Biochemist: The target is a bacterial YcfA family protein, possibly just one domain of it: MLLSCLFRKNSFKGINIWETLQNLSIDPMKVKEIISIIEDDGWYLVRIRGSHRQYKHLTKVGLVTIPGKLSDDLAPGTLNNILKQSGLK

The starting binder is a nanobody, numbered sequentially rather than by an antibody scheme: QVQLVESGGGLVQAGGSLRLSCAASGITLSDYTNAWYRQDPGKQRALVARIKLSGATDYDDSVKGRFTISRDNAKNTVHLQMNSLKPEDTAVYYCNALDLDTDEHYWGQGTQVTVSS

Here is the predicted structure of the unmutated complex.
Amino acid sequence: MLLSCLFRKNSFKGINIWETLQNLSIDPMKVKEIISIIEDDGWYLVRIRGSHRQYKHLTKVGLVTIPGKLSDDLAPGTLNNILKQSGLK
Amino acid sequence: QVQLVESGGGLVQAGGSLRLSCAASGITLSDYTNAWYRQDPGKQRALVARIKLSGATDYDDSVKGRFTISRDNAKNTVHLQMNSLKPEDTAVYYCNALDLDTDEHYWGQGTQVTVSS
């Protein structure tokens, strides 16, 4: 059950999100890297307000908001929210 | 100082090809969203092609299948391969880099493309 849920999330998007999450304990993900991940999933930038970027998707509902500078380390809680918003979690 | 310099424009017959190049200094293009825009007299600049941080690309419907945007990270250049050119492709083409931290656009001075029938 748990493995099939993980496999389904990873195989559809071509992104190995679970390998990415494992690497966070050793080498934190940069803001630039999560932007690349959602861009590969088909999200596109619609506006930047302050330090917050807002993304839309052609077929997925809602917005993904990515805060922080490109070179910043992404806090685990913020990463979790972005993955949830983008449907990659 | 950020500088974008376009080259490769010119006069070409319909059905021909051109390759536009944009060389950047003062920034690393792979840290930016890069794009080619075109401008017709009296109109706003319109997006032609975009290459994102990931390398994923977008195109205006009128150029899909004819134009290809690419980026050479080693040379810090972005290119637009323009095939099967039509007279309606005649415009000034601009290289653009979008700073995703600041929402600032950097522009080149533009290169003229003229397609004769």
């Amino acid at each position: 059950m748990l493995l099939s849920c993980l496999f389904r999330k990873n195989s559809f998007k071509g992104i190995n999100i679970w390998e990415t999450l494992q690497n966070l304990s050793i080498d934190p993900m940069k803001v630039k890297e999560i932007i690349s991940i959602i861009e590969d999933d088909g999200w596109y930038l619609v506006r930047i307000r302050g330090s917050h970027r807002q993304y839309k998707h052609l077929t997925k509902v809602g917005l993904v908001t990515i805060p922080g500078k490109l070179s910043d380390d992404l806090a685990p809680g913020t990463l979790n929210n972005i993955l949830k918003q983008s449907g990659l979690k | 100082q950020v500088q974008l310099v376009e080259s490769g424009g010119g006069l070409v017959q319909a059905g021909g090809s051109l390759r536009l190049s944009c060389a950047a200094s003062g920034i690393t293009l792979s840290d930016y969203t890069n794009a080619w825009y075109r401008q017709d007299p009296g109109k706003q600049r319109a997006l032609v092609a975009r290459i994102k941080l990931s390398g994923a690309t977008d195109y205006d419907d009128s150029v899909k299948g004819r134009f290809t945007i690419s980026r050479d990270n080693a040379k810090n250049t972005v290119h637009l391969q323009m095939n099967s050119l039509k007279p309606e492709d005649t415009a000034v083409y601009y290289c653009n880099a979008l700073d995703l931290d600041t929402d600032e656009h950097y522009w080149g001075q533009g290169t003229q493309v003229t397609v004769s029938s």

Which site are we discussing?

Structural biologist: On the target, it spans helical Lys32, Ile35, Ser36, Glu39 and Asp40, strand residues Leu45, Ile48, Arg53 and Tyr55, and loop residues Gly50, Gly68, Lys69 and Leu70. All structures and outcomes here are computed, and none comes from an assay. Each trial changes the reference, the best binder so far. Initially that is the starting nanobody, which cannot be placed confidently on the target.

Biochemist: How would you classify p.Leu53Gly, in CDR2?

Structural biologist: As affinity-reducing, by prediction. Glycine removes the side chain and can loosen a loop, but neither version docks reliably, so the cause is unclear.

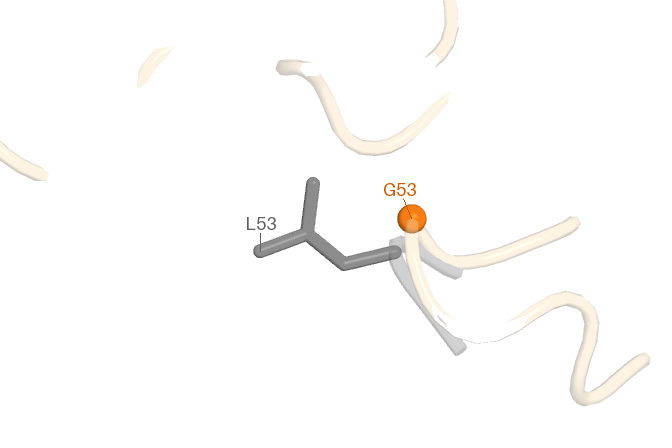
Close-up of p.Leu53Gly with the old binder overlaid on the new pose; old side chains are gray, new ones orange and target residues blue, though none is near enough here. In every panel, a dashed line is a polar contact in that particular model; some don't hold up in repeat predictions, and the text doesn't count them.

Biochemist: Does p.Leu100Asn, in CDR3, disrupt association?

Structural biologist: Yes, in the prediction. An amide replaces a hydrocarbon, with no dependable contacts to compare.

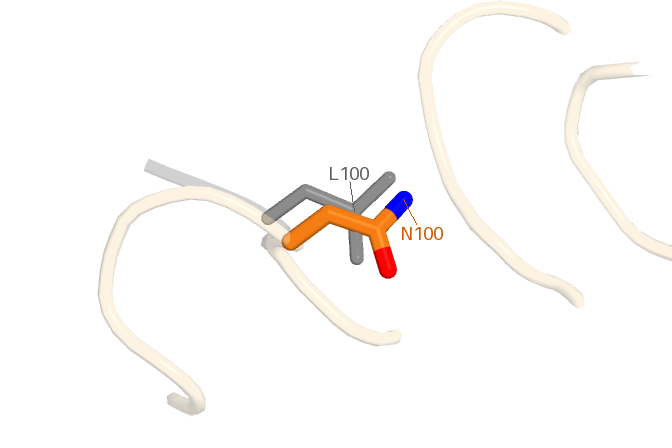
Overlay for p.Leu100Asn, with no target residue close enough to draw.

Biochemist: Is binding worse or better with p.Asp31His + p.Asp101Ser?

Structural biologist: Worse, as modelled. CDR1 and CDR3 each lose a negative charge, and the placement stays uncertain.

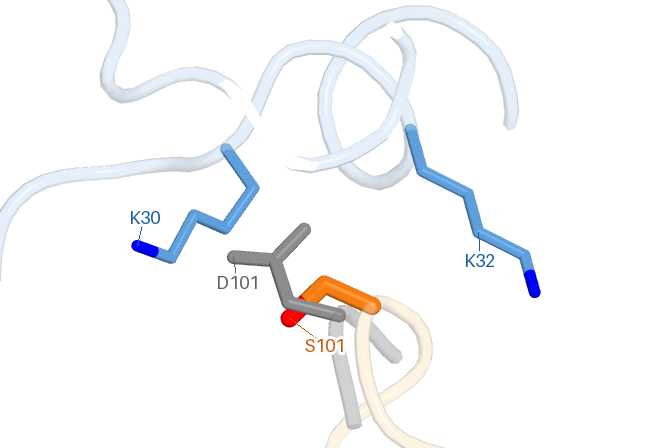
Overlay for p.Asp101Ser, with target Lys30 and Lys32.

Biochemist: Is p.Lys52Ile, in CDR2, worse at binding than the reference?

Structural biologist: Yes, it is predicted to be. Trading a flexible cation for a branched hydrocarbon yields no convincing complex.

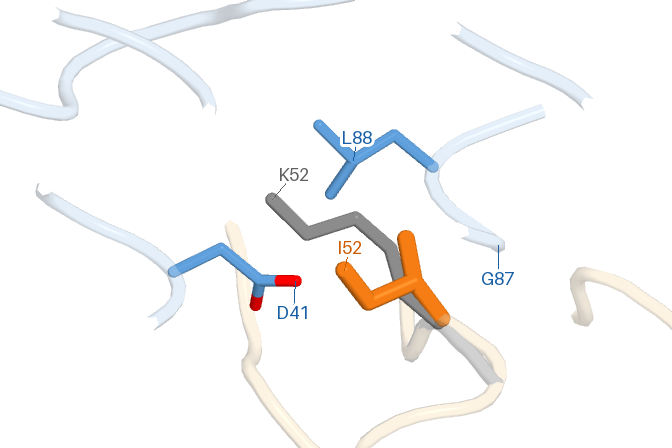
Overlay for p.Lys52Ile, with target Asp41, Gly87 and Leu88.

Biochemist: What class does p.Thr33Arg, in CDR1, fall into?

Structural biologist: Affinity-reducing, as computed. Arginine could reach an acidic partner, but no trustworthy geometry shows it doing so.

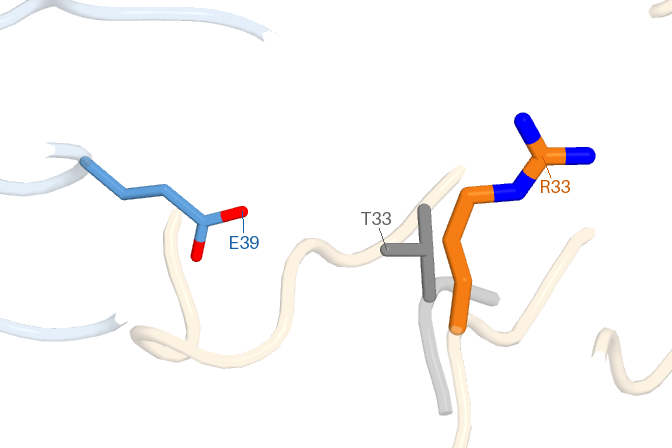
Close-up of p.Thr33Arg, with target Glu39.

Biochemist: Does p.Asp101His + p.Asp103Leu disrupt association?

Structural biologist: Yes, that is the prediction. CDR3 gives up two carboxylates and the binder remains unplaced, so neither change can be singled out.

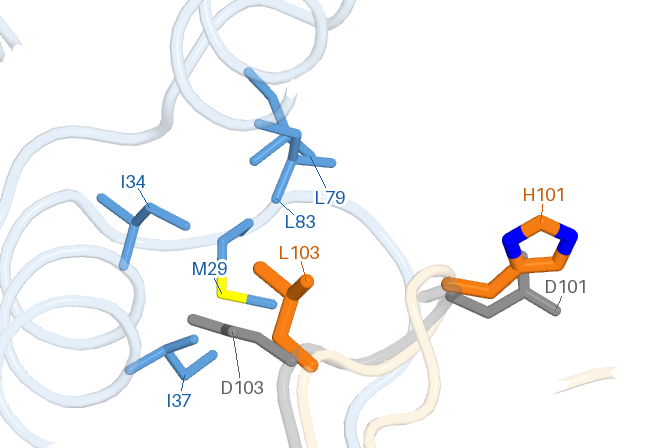
Overlay for p.Asp101His + p.Asp103Leu, with target Met29, Ile34, Ile37, Leu79 and Leu83.

Biochemist: Worse or better with p.Thr33Tyr + p.Leu53Arg?

Structural biologist: Predicted binding is worse. CDR1 gains a ring and CDR2 a positive charge, without a settled interface to explain the result.

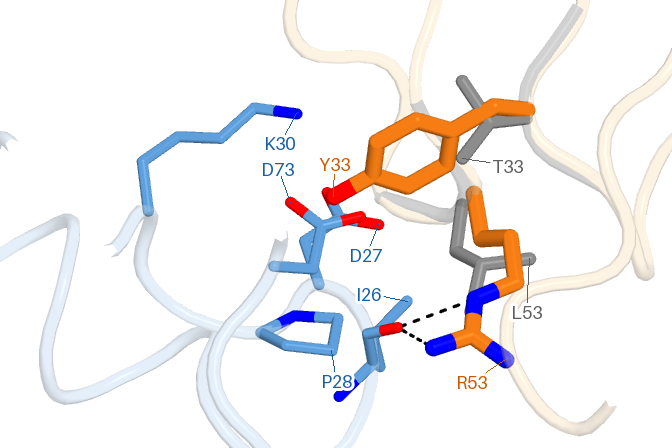
Overlay for p.Thr33Tyr + p.Leu53Arg, with target Ile26, Asp27, Pro28, Lys30 and Asp73.

Biochemist: Does p.Leu100Trp bind less well than the reference?

Structural biologist: Yes, as modelled. Tryptophan offers CDR3 more surface to bury, but where it would sit is unresolved.

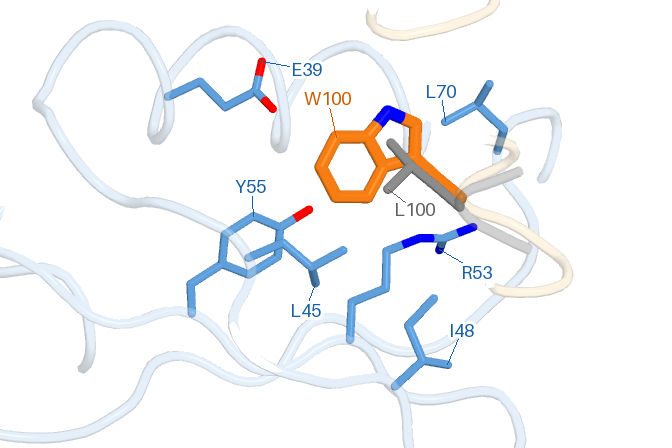
Close-up of p.Leu100Trp, with target Glu39, Leu45, Ile48, Arg53, Tyr55 and Leu70.

Biochemist: Classify p.Leu53Phe + p.Asp101Ser.

Structural biologist: Affinity-reducing, in the calculation, and again without a reliable pose. Every variant removing binder Asp101 has fared worse, though each includes another change.

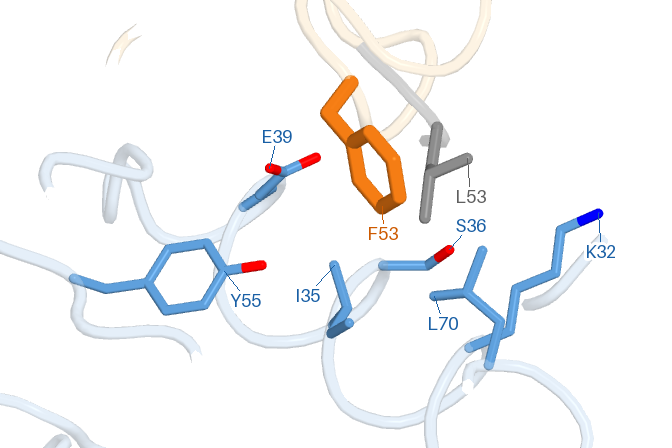
Close-up of p.Leu53Phe, with target Lys32, Ile35, Ser36, Glu39, Tyr55 and Leu70.

Biochemist: Is association disrupted by p.Leu53His + p.Asp103Phe?

Structural biologist: Yes, predicted association suffers. Rings enter CDR2 and CDR3, but their partners cannot be identified.

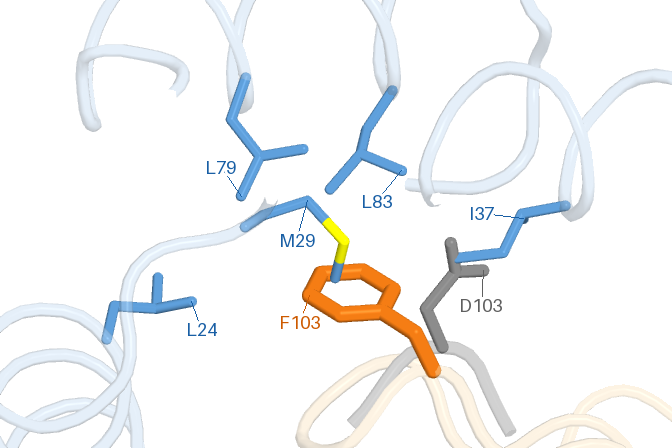
Overlay for p.Asp103Phe, with target Leu24, Met29, Ile37, Leu79 and Leu83.

Biochemist: Is binding worse or better with p.Asp99Leu?

Structural biologist: Worse, as computed. CDR3 becomes less acidic and more hydrophobic, while its position stays in doubt.

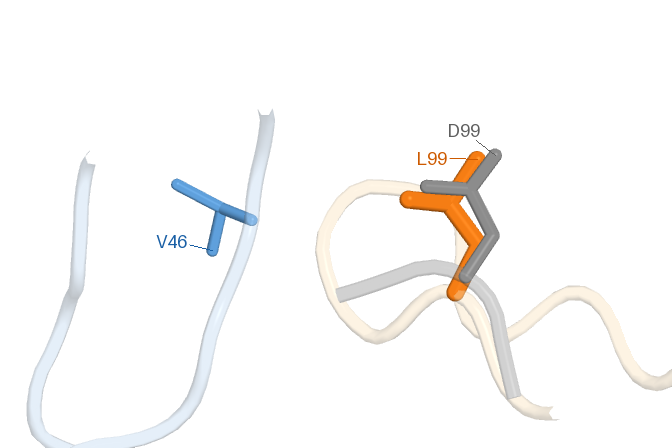
Overlay for p.Asp99Leu, with target Val46.

Biochemist: Is p.Ser30Thr + p.Leu100Phe a poorer binder than the reference?

Structural biologist: Yes, by prediction. The pair adds a methyl to CDR1 and a ring to CDR3, and no credible interface emerges.

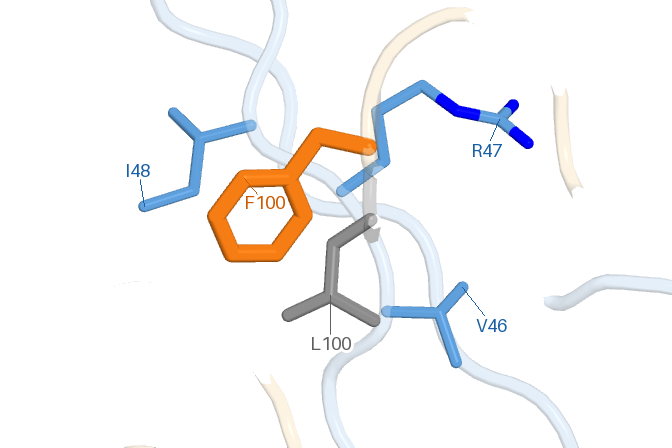
Overlay for p.Leu100Phe, with target Val46, Arg47 and Ile48.

Biochemist: How does p.Asp31Ser + p.Ser54Asn classify?

Structural biologist: As affinity-reducing, in the model. CDR1 loses a charge and CDR2 gains an amide, but the docking is too uncertain to interpret.

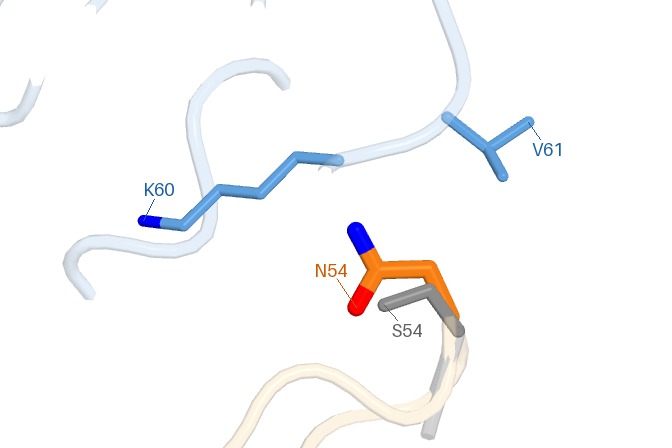
Overlay for p.Ser54Asn, with target Lys60 and Val61.

Biochemist: Does p.Leu53Phe + p.Ser54Asn disrupt association?

Structural biologist: Yes, it is expected to. Neighbouring CDR2 side chains both grow, and again no firm contacts explain the loss.

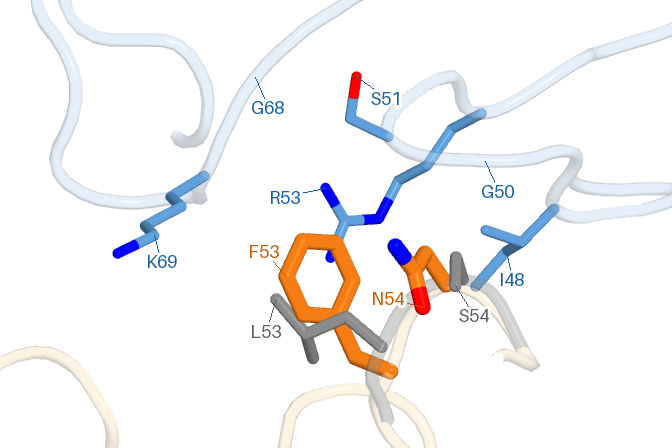
Overlay for p.Leu53Phe + p.Ser54Asn, with target Ile48, Gly50, Ser51, Arg53, Gly68 and Lys69.

Biochemist: Worse or better with p.Lys52Leu + p.Ala56Asn, both in CDR2?

Structural biologist: Predicted binding is better, and this becomes the reference. The previously unplaced binder now has a defined pose. Its Leu52 rests against Glu39 on the target's helix, and its Asn56 hydrogen-bonds to that glutamate's backbone. Leucine may suit the glutamate's hydrocarbon stem, while asparagine supplies a polar group that alanine lacks. Neither change can take sole credit. Since p.Lys52Ile fared worse, simply making that position hydrophobic seems insufficient.

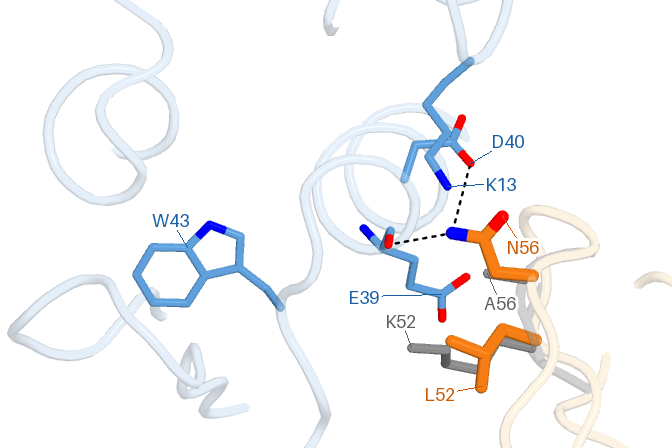
Close-up of p.Lys52Leu + p.Ala56Asn, with target Lys13, Glu39, Asp40 and Trp43.

Biochemist: Is p.Leu98His, in CDR3, worse at binding than this reference?

Structural biologist: No, it is predicted to be far better, and it joins the two CDR2 changes in the reference. Binder Leu98 only grazes target Leu45, and histidine lightly brushes both Leu45 and Ile48 on the target's strands. Elsewhere, the backbone of binder Ser30 gains a hydrogen bond to target Lys32, while binder Leu100 loses its packing against target Leu70. Such faint local contacts do not explain so large a gain. Histidine may instead alter how CDR3 sits and so reseat the binder, but that is an inference.

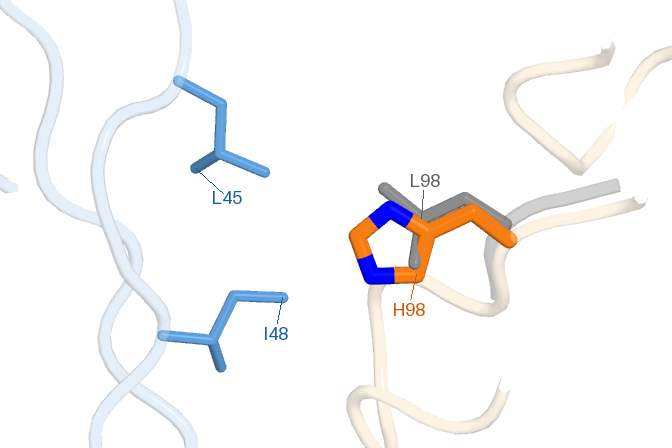
Close-up of p.Leu98His, with target Leu45 and Ile48.

Biochemist: How would you classify p.Ser54His, in CDR2?

Structural biologist: As strongly affinity-reducing, by prediction, so the reference stands. Binder Ser54 nestles against target Ser36 and Glu39, and hydrogen-bonds to that glutamate through both backbone and hydroxyl. With histidine, the binder can no longer be placed reliably. A ring probably cannot fit so close to the helix while preserving those bonds. The earlier losses with asparagine here are compatible with that, though both involved other changes.

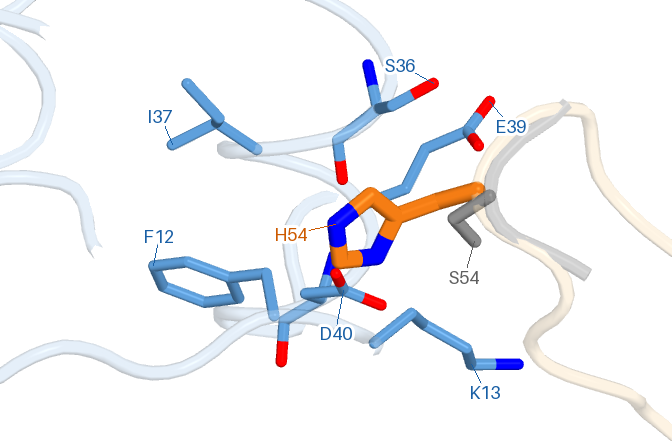
The p.Ser54His variant laid onto the earlier design's pose, with target Phe12, Lys13, Ser36, Ile37, Glu39 and Asp40.

Biochemist: Does p.Asp31Tyr + p.Leu52Phe, in CDR1 and CDR2, disrupt association?

Structural biologist: Yes, severely in the prediction, and neither change is kept. Binder Asp31 forms a salt bridge with target Lys32, whereas tyrosine only lies against target Lys32 and Leu70. Phenylalanine touches target Glu39, as leucine does. Binder Leu100 regains contact with target Leu70, but binder Ser30 loses its backbone bond to target Lys32, and binder Ser54 its packing on target Glu39. Added packing apparently fails to repay the lost polar interactions, though the larger ring at position 52 could also displace CDR2.

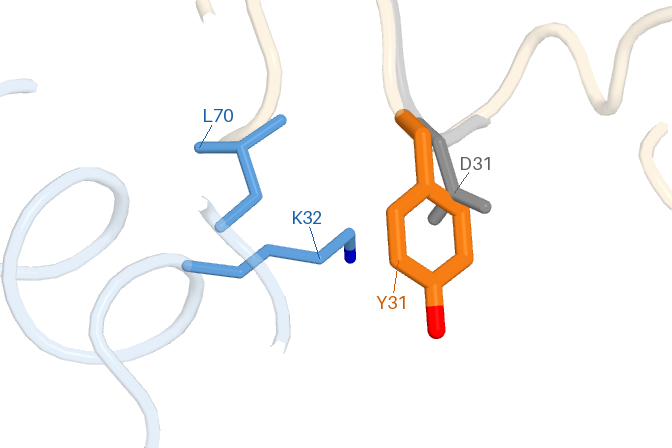
Close-up of p.Asp31Tyr, with target Lys32 and Leu70.

Biochemist: Which design is best overall?

Structural biologist: The one carrying p.Lys52Leu + p.Ala56Asn + p.Leu98His. It is predicted to bind far better than the start, with moderate confidence in the interface. Its sequence is: QVQLVESGGGLVQAGGSLRLSCAASGITLSDYTNAWYRQDPGKQRALVARILLSGNTDYDDSVKGRFTISRDNAKNTVHLQMNSLKPEDTAVYYCNAHDLDTDEHYWGQGTQVTVSS

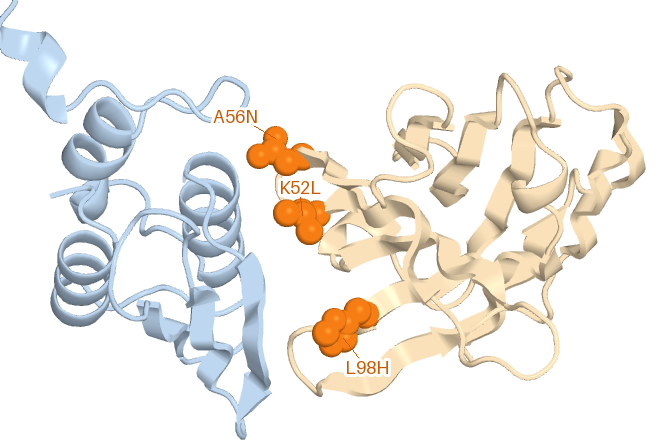
The whole final complex, with the target pale blue, the binder pale orange and side chains that differ from the start as orange spheres.

Biochemist: What does this target want from a binder?

Structural biologist: The predictions favor a CDR2 fitted closely to the target's helix around Glu39. Binder Leu52 packs against that glutamate, and the small Ser54 hydrogen-bonds to it. Binder Leu53 covers target Lys32 and Ile35 while bonding to target Glu39 through its backbone. The amide of binder Asn56 reaches target Asp40 and the backbone of target Glu39.

They also favor acidic side chains facing the target's positive charges. Binder Asp31 pairs with target Lys32, supported by the backbone of binder Ser30. Binder Asp101 pairs with target Arg53, lies against target Lys69 and Leu70, and hydrogen-bonds to the latter's backbone. Nearby, binder Leu100 bonds through its backbone to target Arg53, and binder Asp103 rests on target Ile48. Histidine is preferred to leucine at binder position 98, despite its light contact.

The clearest thing to avoid is a bulky residue at binder position 54. Removing the charges at binder positions 31 and 101, or adding rings at 52, 53 and 100, also looks unfavorable, but that evidence comes from paired changes or uncertain poses.